Replacements at the KstR2 surface of a nanobody

The binder covers a mostly helical surface of KstR2, an HTH-type transcriptional repressor from Pirellulaceae, where acidic side chains stand around greasy and aromatic ones. The binder is a nanobody, which can reach such a surface with its three variable loops (CDR1 to CDR3) and the framework beside them. Everything reported here about poses and binding was computed by structure prediction; none of it was measured.

Target, KstR2: MAPTPPSQSPETNTRILDAVMQLILQGGLPAVTLSAVCRQAGISKGGLMHHFPSKESLVEAFLQRSVGDYLGAVEEVAERHEEGTGQRAKAILELFLGQSETGDCDDCAAVMVALLQGGGDEASVDEVTQTLFQWMRGDGLSAELAELIVVTLDGIWLQSLIATADTIAARKQRIQNKLNQFIDREFSMNHRRTPSSKGQV

Binder, starting design: QVQLVESGGGLVQAGGSLRLSCVVSGSDFDTLYNGWYRQAPGKQRELVAAIIGDSYTFYVDSVKGRFTISKDNAKKTVYLQMNSLKPEDTADYFCNLVYYNSDSGNVWGQGTQVTVSS

Computed backbone of the complex, before any changes:
Amino acid sequence: MAPTPPSQSPETNTRILDAVMQLILQGGLPAVTLSAVCRQAGISKGGLMHHFPSKESLVEAFLQRSVGDYLGAVEEVAERHEEGTGQRAKAILELFLGQSETGDCDDCAAVMVALLQGGGDEASVDEVTQTLFQWMRGDGLSAELAELIVVTLDGIWLQSLIATADTIAARKQRIQNKLNQFIDREFSMNHRRTPSSKGQV
Amino acid sequence: QVQLVESGGGLVQAGGSLRLSCVVSGSDFDTLYNGWYRQAPGKQRELVAAIIGDSYTFYVDSVKGRFTISKDNAKKTVYLQMNSLKPEDTADYFCNLVYYNSDSGNVWGQGTQVTVSS
């Protein structure tokens, strides 16, 4: 008898969703069509429809992967920072503003474009924005600084659409440095009354 | 007072299945973030799966295709269905939730032990 059929290939889903990302980078959410995804991913329409029967399902899967990959990357980077230092806020800044070696967040701008162009419903967009805010709050960051960070990331994203690559790179570095200083200042003030490190056990 | 109670852990053979439950009491269930984390002996706690609102789910690569997170708003319960379990899934599993209102903060359960034997 024939051997067990091969399991579903994760590479096919990756190719499809990478094509969605590239199309968004090239022409925004309107560029995402079933035909364009097939051409970009090198997959037949039947193969695409097997995984994703509609544009809506493609966009939802892209957003779901992208948000999840970003959350996973934030956790990974945050582990390099000590707890109680605003570690998720620092991780968010590093991934969005810095030169990250992780390809999972190469283009947080593409994710933001999809969300702002109505890729999810209005409630879903609010849920993602609020999650980033509340993640930073959960680490003890003030509401004011968490809001400043969210708005600043949106501002950098918009400027990246219109400013030169050199201008944006320099701006990202200056802003990352300043926001990290604000984070450190907040947690330094909080540590004035913290128990010794032995109380962490 | 918001309380989380995890259940469904135990001993299982490799290849088996378990379903973890996290029941929320003392508050409504309009949560922003619901996550399952795990901590193996001698290791840091790591995120396993999460639901953001009612919309987006996340899984770490090591569990994709094997684990499914879900929630039942009527029962105020978050589930983690774990299939095709491996010995490396052995850990304490913790439920976490975050509310829209930051005053409620970050709420953790006490954990439920999962042991997967060869």

Residues were numbered sequentially along each chain, not by an antibody scheme. On the target, the surface took in helical residues from Q64 to E79 and from E127 to G138, plus the loop H81 to E83. V67, L71 and W135 offered greasy contact; D69, E75, E76, E79 and E127 brought negative charge.

Trial 1. Y56F in CDR2 and S102G in CDR3 were made together on the starting design, the first working design. The pair was predicted to be deleterious, and the starting design was kept. Y56F removed a hydroxyl and S102G a small polar side chain, but neither design had a pose firm enough to assign contacts. The cause stayed open, as did each replacement's share.

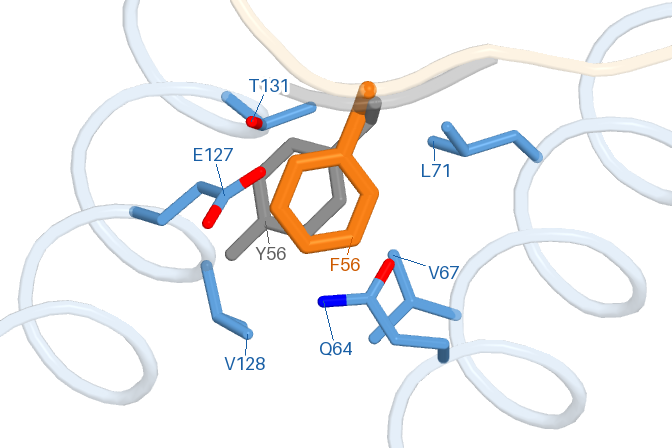
Close-up of Y56F, old side chain gray, new one orange and target residues blue, including Q64, V67, L71 and E127; the old binder is laid onto the new pose. These views use one predicted model apiece and draw its polar contacts as dashes; the discussion ignores those that don't recur across predictions.

Trial 2. D54R, in CDR2, exchanged a negative side chain for a longer, positive one. It was expected to hurt, so D54 stayed in the working design. Positive charge might seem suited to an acidic surface, yet no reliable pose existed before or after the change, and the contacts could not explain the result.

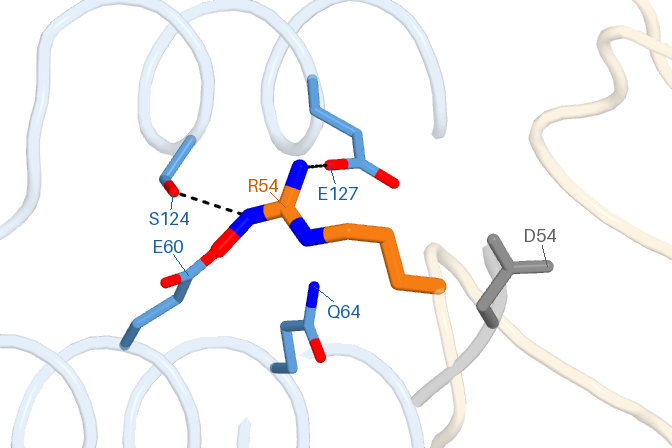
Close-up of D54R with target residues E60, Q64, S124 and E127, the old binder laid onto the new pose.

Trial 3. Y56S in CDR2 was combined with S102E in CDR3. The modelled interaction got weaker, and both replacements were dropped. One took away an aromatic ring and the other added a negative charge; either might matter near this target, but without a dependable pose the two effects could not be separated.

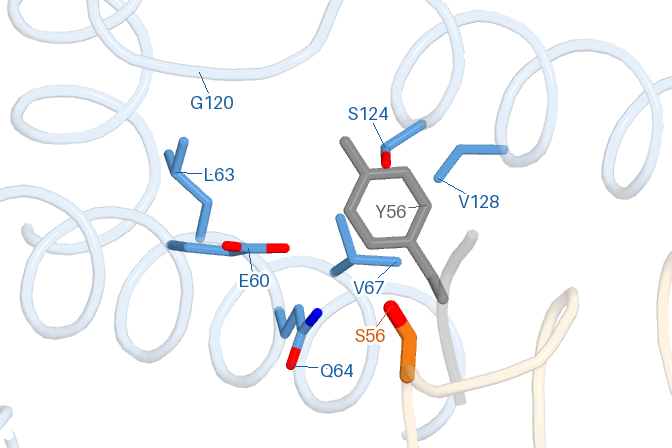
Close-up of Y56S with target residues including E60, Q64, V67, S124 and V128.

Trial 4. Y33W in CDR1 and N106I in CDR3 were introduced together. They were predicted to be strongly beneficial, and both entered the working design. Where the earlier design had no trustworthy pose, W33 now lay against the target's L71, E75 and W135, and I106 met R88 and W135. Larger aromatic and greasy side chains probably suited L71 and W135, though this trial could not divide the credit.

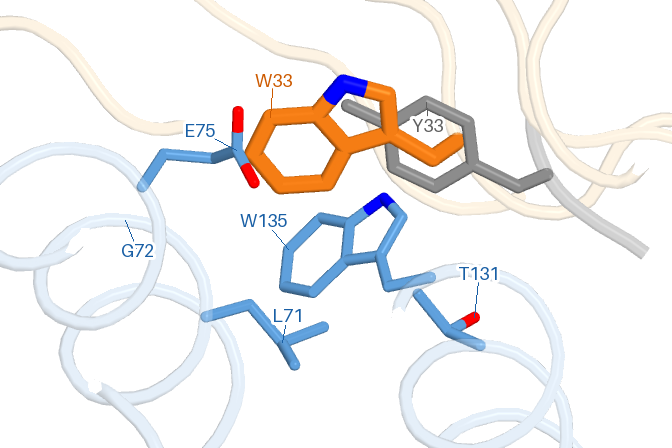
Close-up of Y33W with target residues L71, G72, E75, T131 and W135.

Trial 5. W33Y in CDR1 was paired with Y56S in CDR2. Together they were predicted to be very harmful, so W33 and Y56 were retained. In the working design W33 touched L71, E75 and W135, while Y56 rested on Q64 and V67 and hydrogen-bonded to S124. The variant had no reliable pose. Less aromatic surface at both positions is a likely reason, but the blame could not be split.

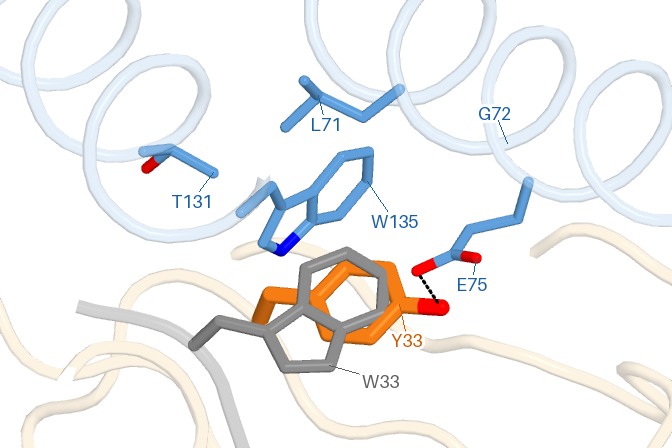
Close-up of W33Y with target residues L71, G72, E75, T131 and W135.

Trial 6. S104Q placed a longer polar side chain in CDR3. It was expected to hurt, and S104 was kept. S104 had only grazed the target's Q134, and Q104 made no steady contact at all. Elsewhere, R45 of the binder gained a salt bridge with E83, but W33 lost its contact with E75 and F58 lost E76. The extra length may have disturbed the fit, at a cost the new salt bridge did not cover in the prediction.

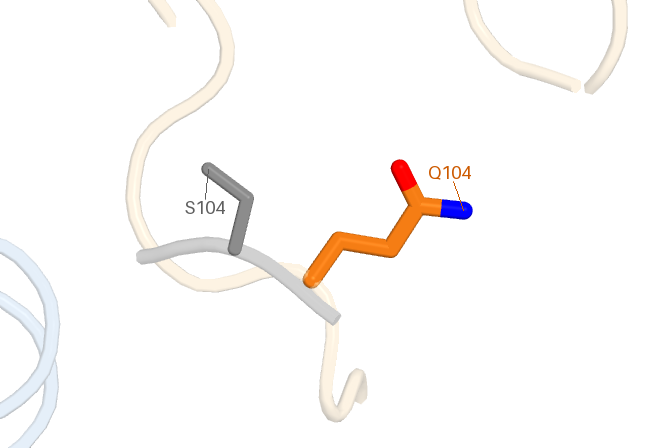
Close-up of S104Q; no target residue lies close enough to be drawn.

Trial 7. L32Y exchanged a greasy CDR1 side chain for a larger aromatic one with a hydroxyl. The modelled interaction got weaker, and the working design kept L32. L32 had touched E127, Q130 and T131; Y32 held E127 and T131 but lost Q130. The bulkier ring perhaps fitted less well here, although one lost contact is thin evidence.

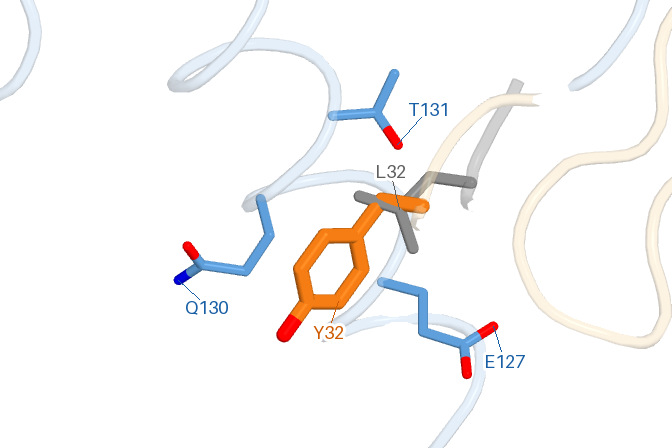
Close-up of L32Y with target residues E127, Q130 and T131.

Trial 8. W33M, again in CDR1, was tried alone. It was predicted to be severely deleterious, and W33 remained. The tryptophan's contacts with L71, E75 and W135 gave way to a model without a dependable pose. Methionine is greasy but not aromatic, and smaller, which suggests that greasiness alone was not enough at this position.

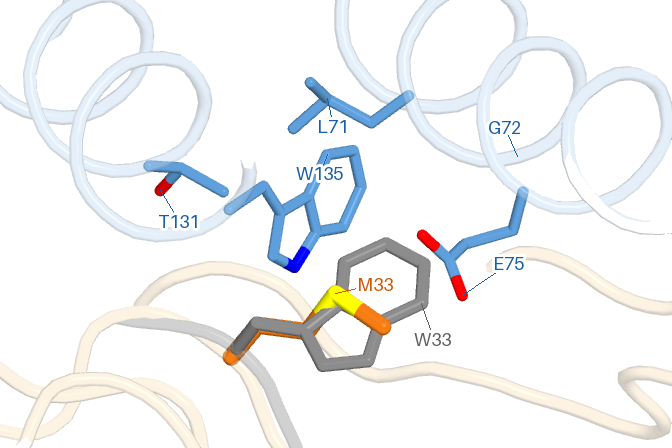
Close-up of W33M with target residues L71, G72, E75, T131 and W135, the variant laid onto the earlier design's pose.

Trial 9. V98I added a single carbon to a greasy CDR3 side chain. The replacement was expected to hurt badly, and V98 was kept. V98 had sat against the target's Q134 and W135; with I98 the pose could no longer be trusted. Since the character of the side chain hardly changed, the added size is the likelier problem, perhaps because space there was tight.

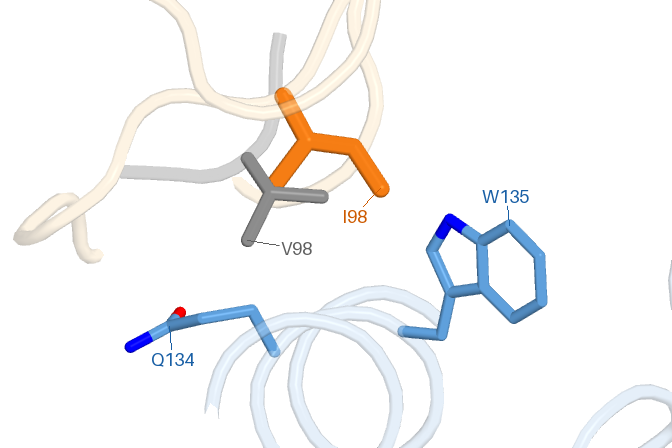
Close-up of V98I with target residues Q134 and W135.

Trial 10. D103E lengthened an acidic CDR3 side chain without changing its charge. It was predicted to be helpful, and E103 joined the working design. Neither D103 nor E103 made steady contact with the target. The one recorded gain was at a distance, where Q44 in the binder's framework came to rest on E83. That hardly explains the result, so the cause remained unclear.

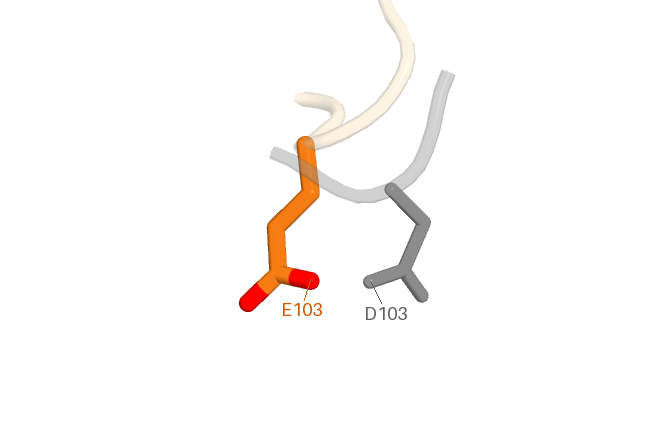
Close-up of D103E; no target residue lies close enough to be drawn.

Trial 11. G105N gave a CDR3 glycine a polar side chain. It was predicted to be very harmful, and G105 stayed. The glycine had only brushed Q134; N105 brushed both Q134 and P195, while Y56 lost its contact with D69. A side chain where there had been none may have upset the fit, since the new contact was slight.

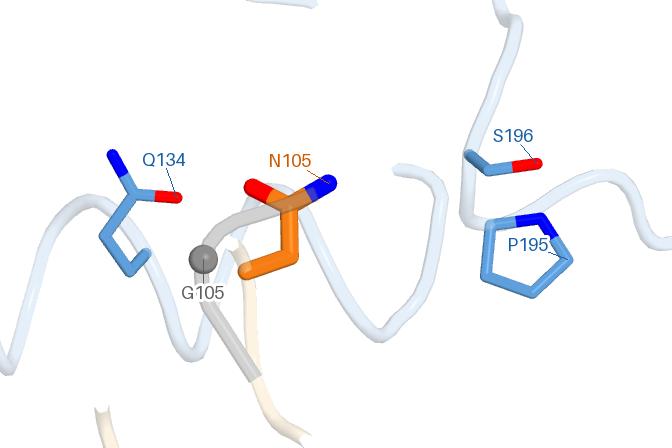
Close-up of G105N with target residues Q134, P195 and S196.

Trial 12. Y56Q, in CDR2, was tested by itself. The modelled interaction got much weaker, and Y56 was retained. In the current working design Y56 lay on R65, G68 and D69 and hydrogen-bonded to D69. Q56 shifted to Q64 and V67 without that bond, and Q44 lost E83. Glutamine can hydrogen-bond but has no aromatic ring, so polarity alone probably could not replace tyrosine.

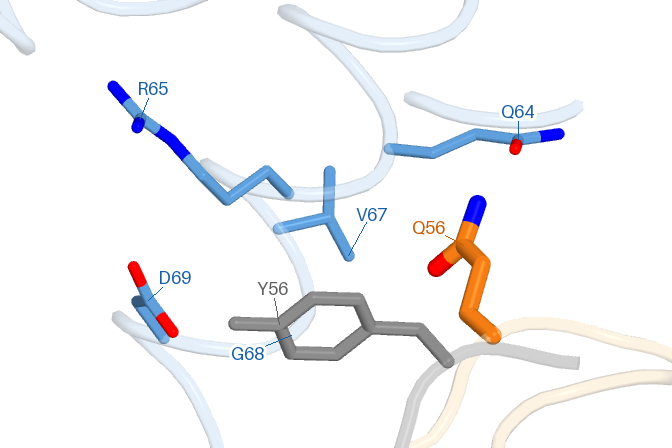
Close-up of Y56Q with target residues Q64, R65, V67, G68 and D69.

Trial 13. L32I, in CDR1, exchanged one greasy side chain for another of equal size but different branching. It was expected to hurt a great deal, so L32 was kept. L32 now touched L71, E127 and V128; I32 kept E127, gained T131 and lost the two greasy partners. W33 also lost G72, and Y56 lost D69. With size and greasiness matched, side-chain shape is the likely difference.

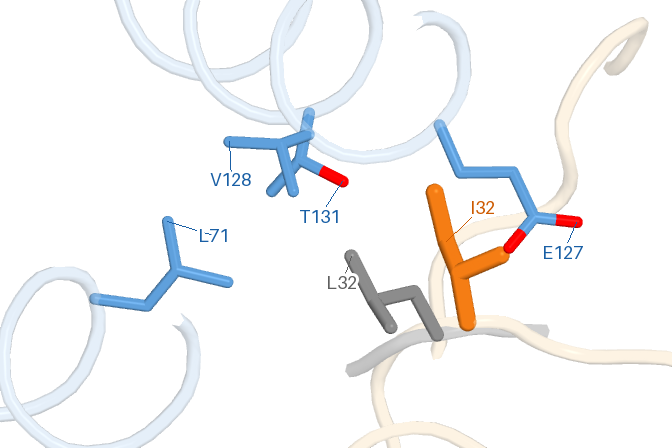
Close-up of L32I, made on the design carrying F58, with target residues L71, E127, V128 and T131.

Trial 14. F58Y added a hydroxyl to an aromatic ring in CDR2. It was predicted to be highly beneficial, and Y58 entered the working design. F58 had rested on G72 and E76; Y58 kept both, added D69 and hydrogen-bonded to E76. The side chain of Q44 moved its hydrogen bond from the backbone of E83 to that of E79, and I106 lost Q134. A ring with a polar group probably suited this acidic spot better than a purely greasy one.

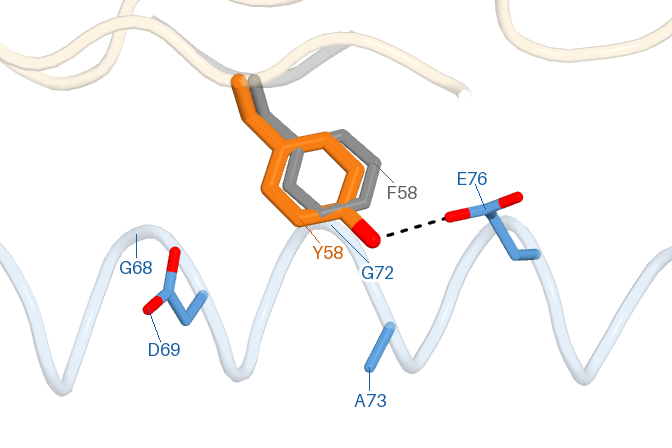
Close-up of F58Y with target residues G68, D69, G72, A73 and E76.

Trial 15. L32I was made again, this time alongside Y58. It was once more predicted to be strongly deleterious, and L32 stayed. Contacts with L71, E127 and V128 were exchanged for T131 alone, and Y56 again lost D69. D30 also no longer sat near the like-charged E127, a relief that did not rescue the variant. Shape again seems the likeliest reason.

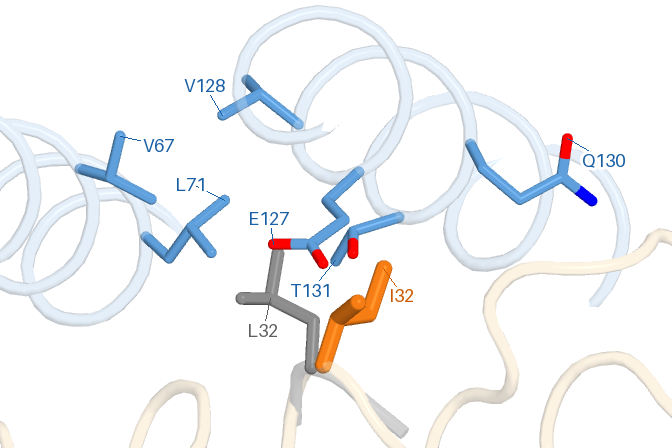
Close-up of L32I, made on the design carrying Y58, with target residues including L71, E127, V128 and T131.

The overall best was therefore the working design from trial 14, carrying Y33W, N106I, D103E and F58Y. Its binding was predicted to be far better than the starting design's, with a confident modelled pose.

Binder, best design: QVQLVESGGGLVQAGGSLRLSCVVSGSDFDTLWNGWYRQAPGKQRELVAAIIGDSYTYYVDSVKGRFTISKDNAKKTVYLQMNSLKPEDTADYFCNLVYYNSESGIVWGQGTQVTVSS

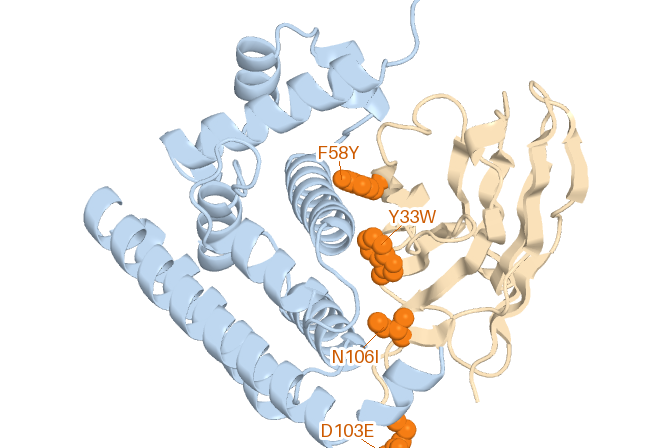
The whole complex, target pale blue and binder pale orange, with the side chains that differ from the start as orange spheres.

What this target wants from a binder, as far as the predictions show, is aromatic and greasy side chains set among polar groups that can answer its acids. They favor tryptophan at 33, against L71, G72, E75 and W135; methionine failed there alone, and tyrosine failed alongside a second change. They favor leucine at 32, over both tyrosine and isoleucine, and valine at 98, over isoleucine. Tyrosine suits 56, where it meets D69, and 58, where it meets E76. Serine at 56 was tried only in company, as was phenylalanine, so the lone glutamine trial is the clearest evidence there. I106 touches W135, but its value was never separated from that of W33.

Some support went untested: Y37 hydrogen-bonds to E75, Y100 to T131, and the backbone of L47 to E79. The predictions advise against enlarging G105 or S104, and against trading shape for mere similarity at 32 or 98. Binder acids near target acids, D30 by E127 and E46 by E79, look unfavorable on charge grounds, but replacing them was not tried. Nor is added positive charge a sure remedy: D54R was predicted to hurt, though before any reliable pose existed.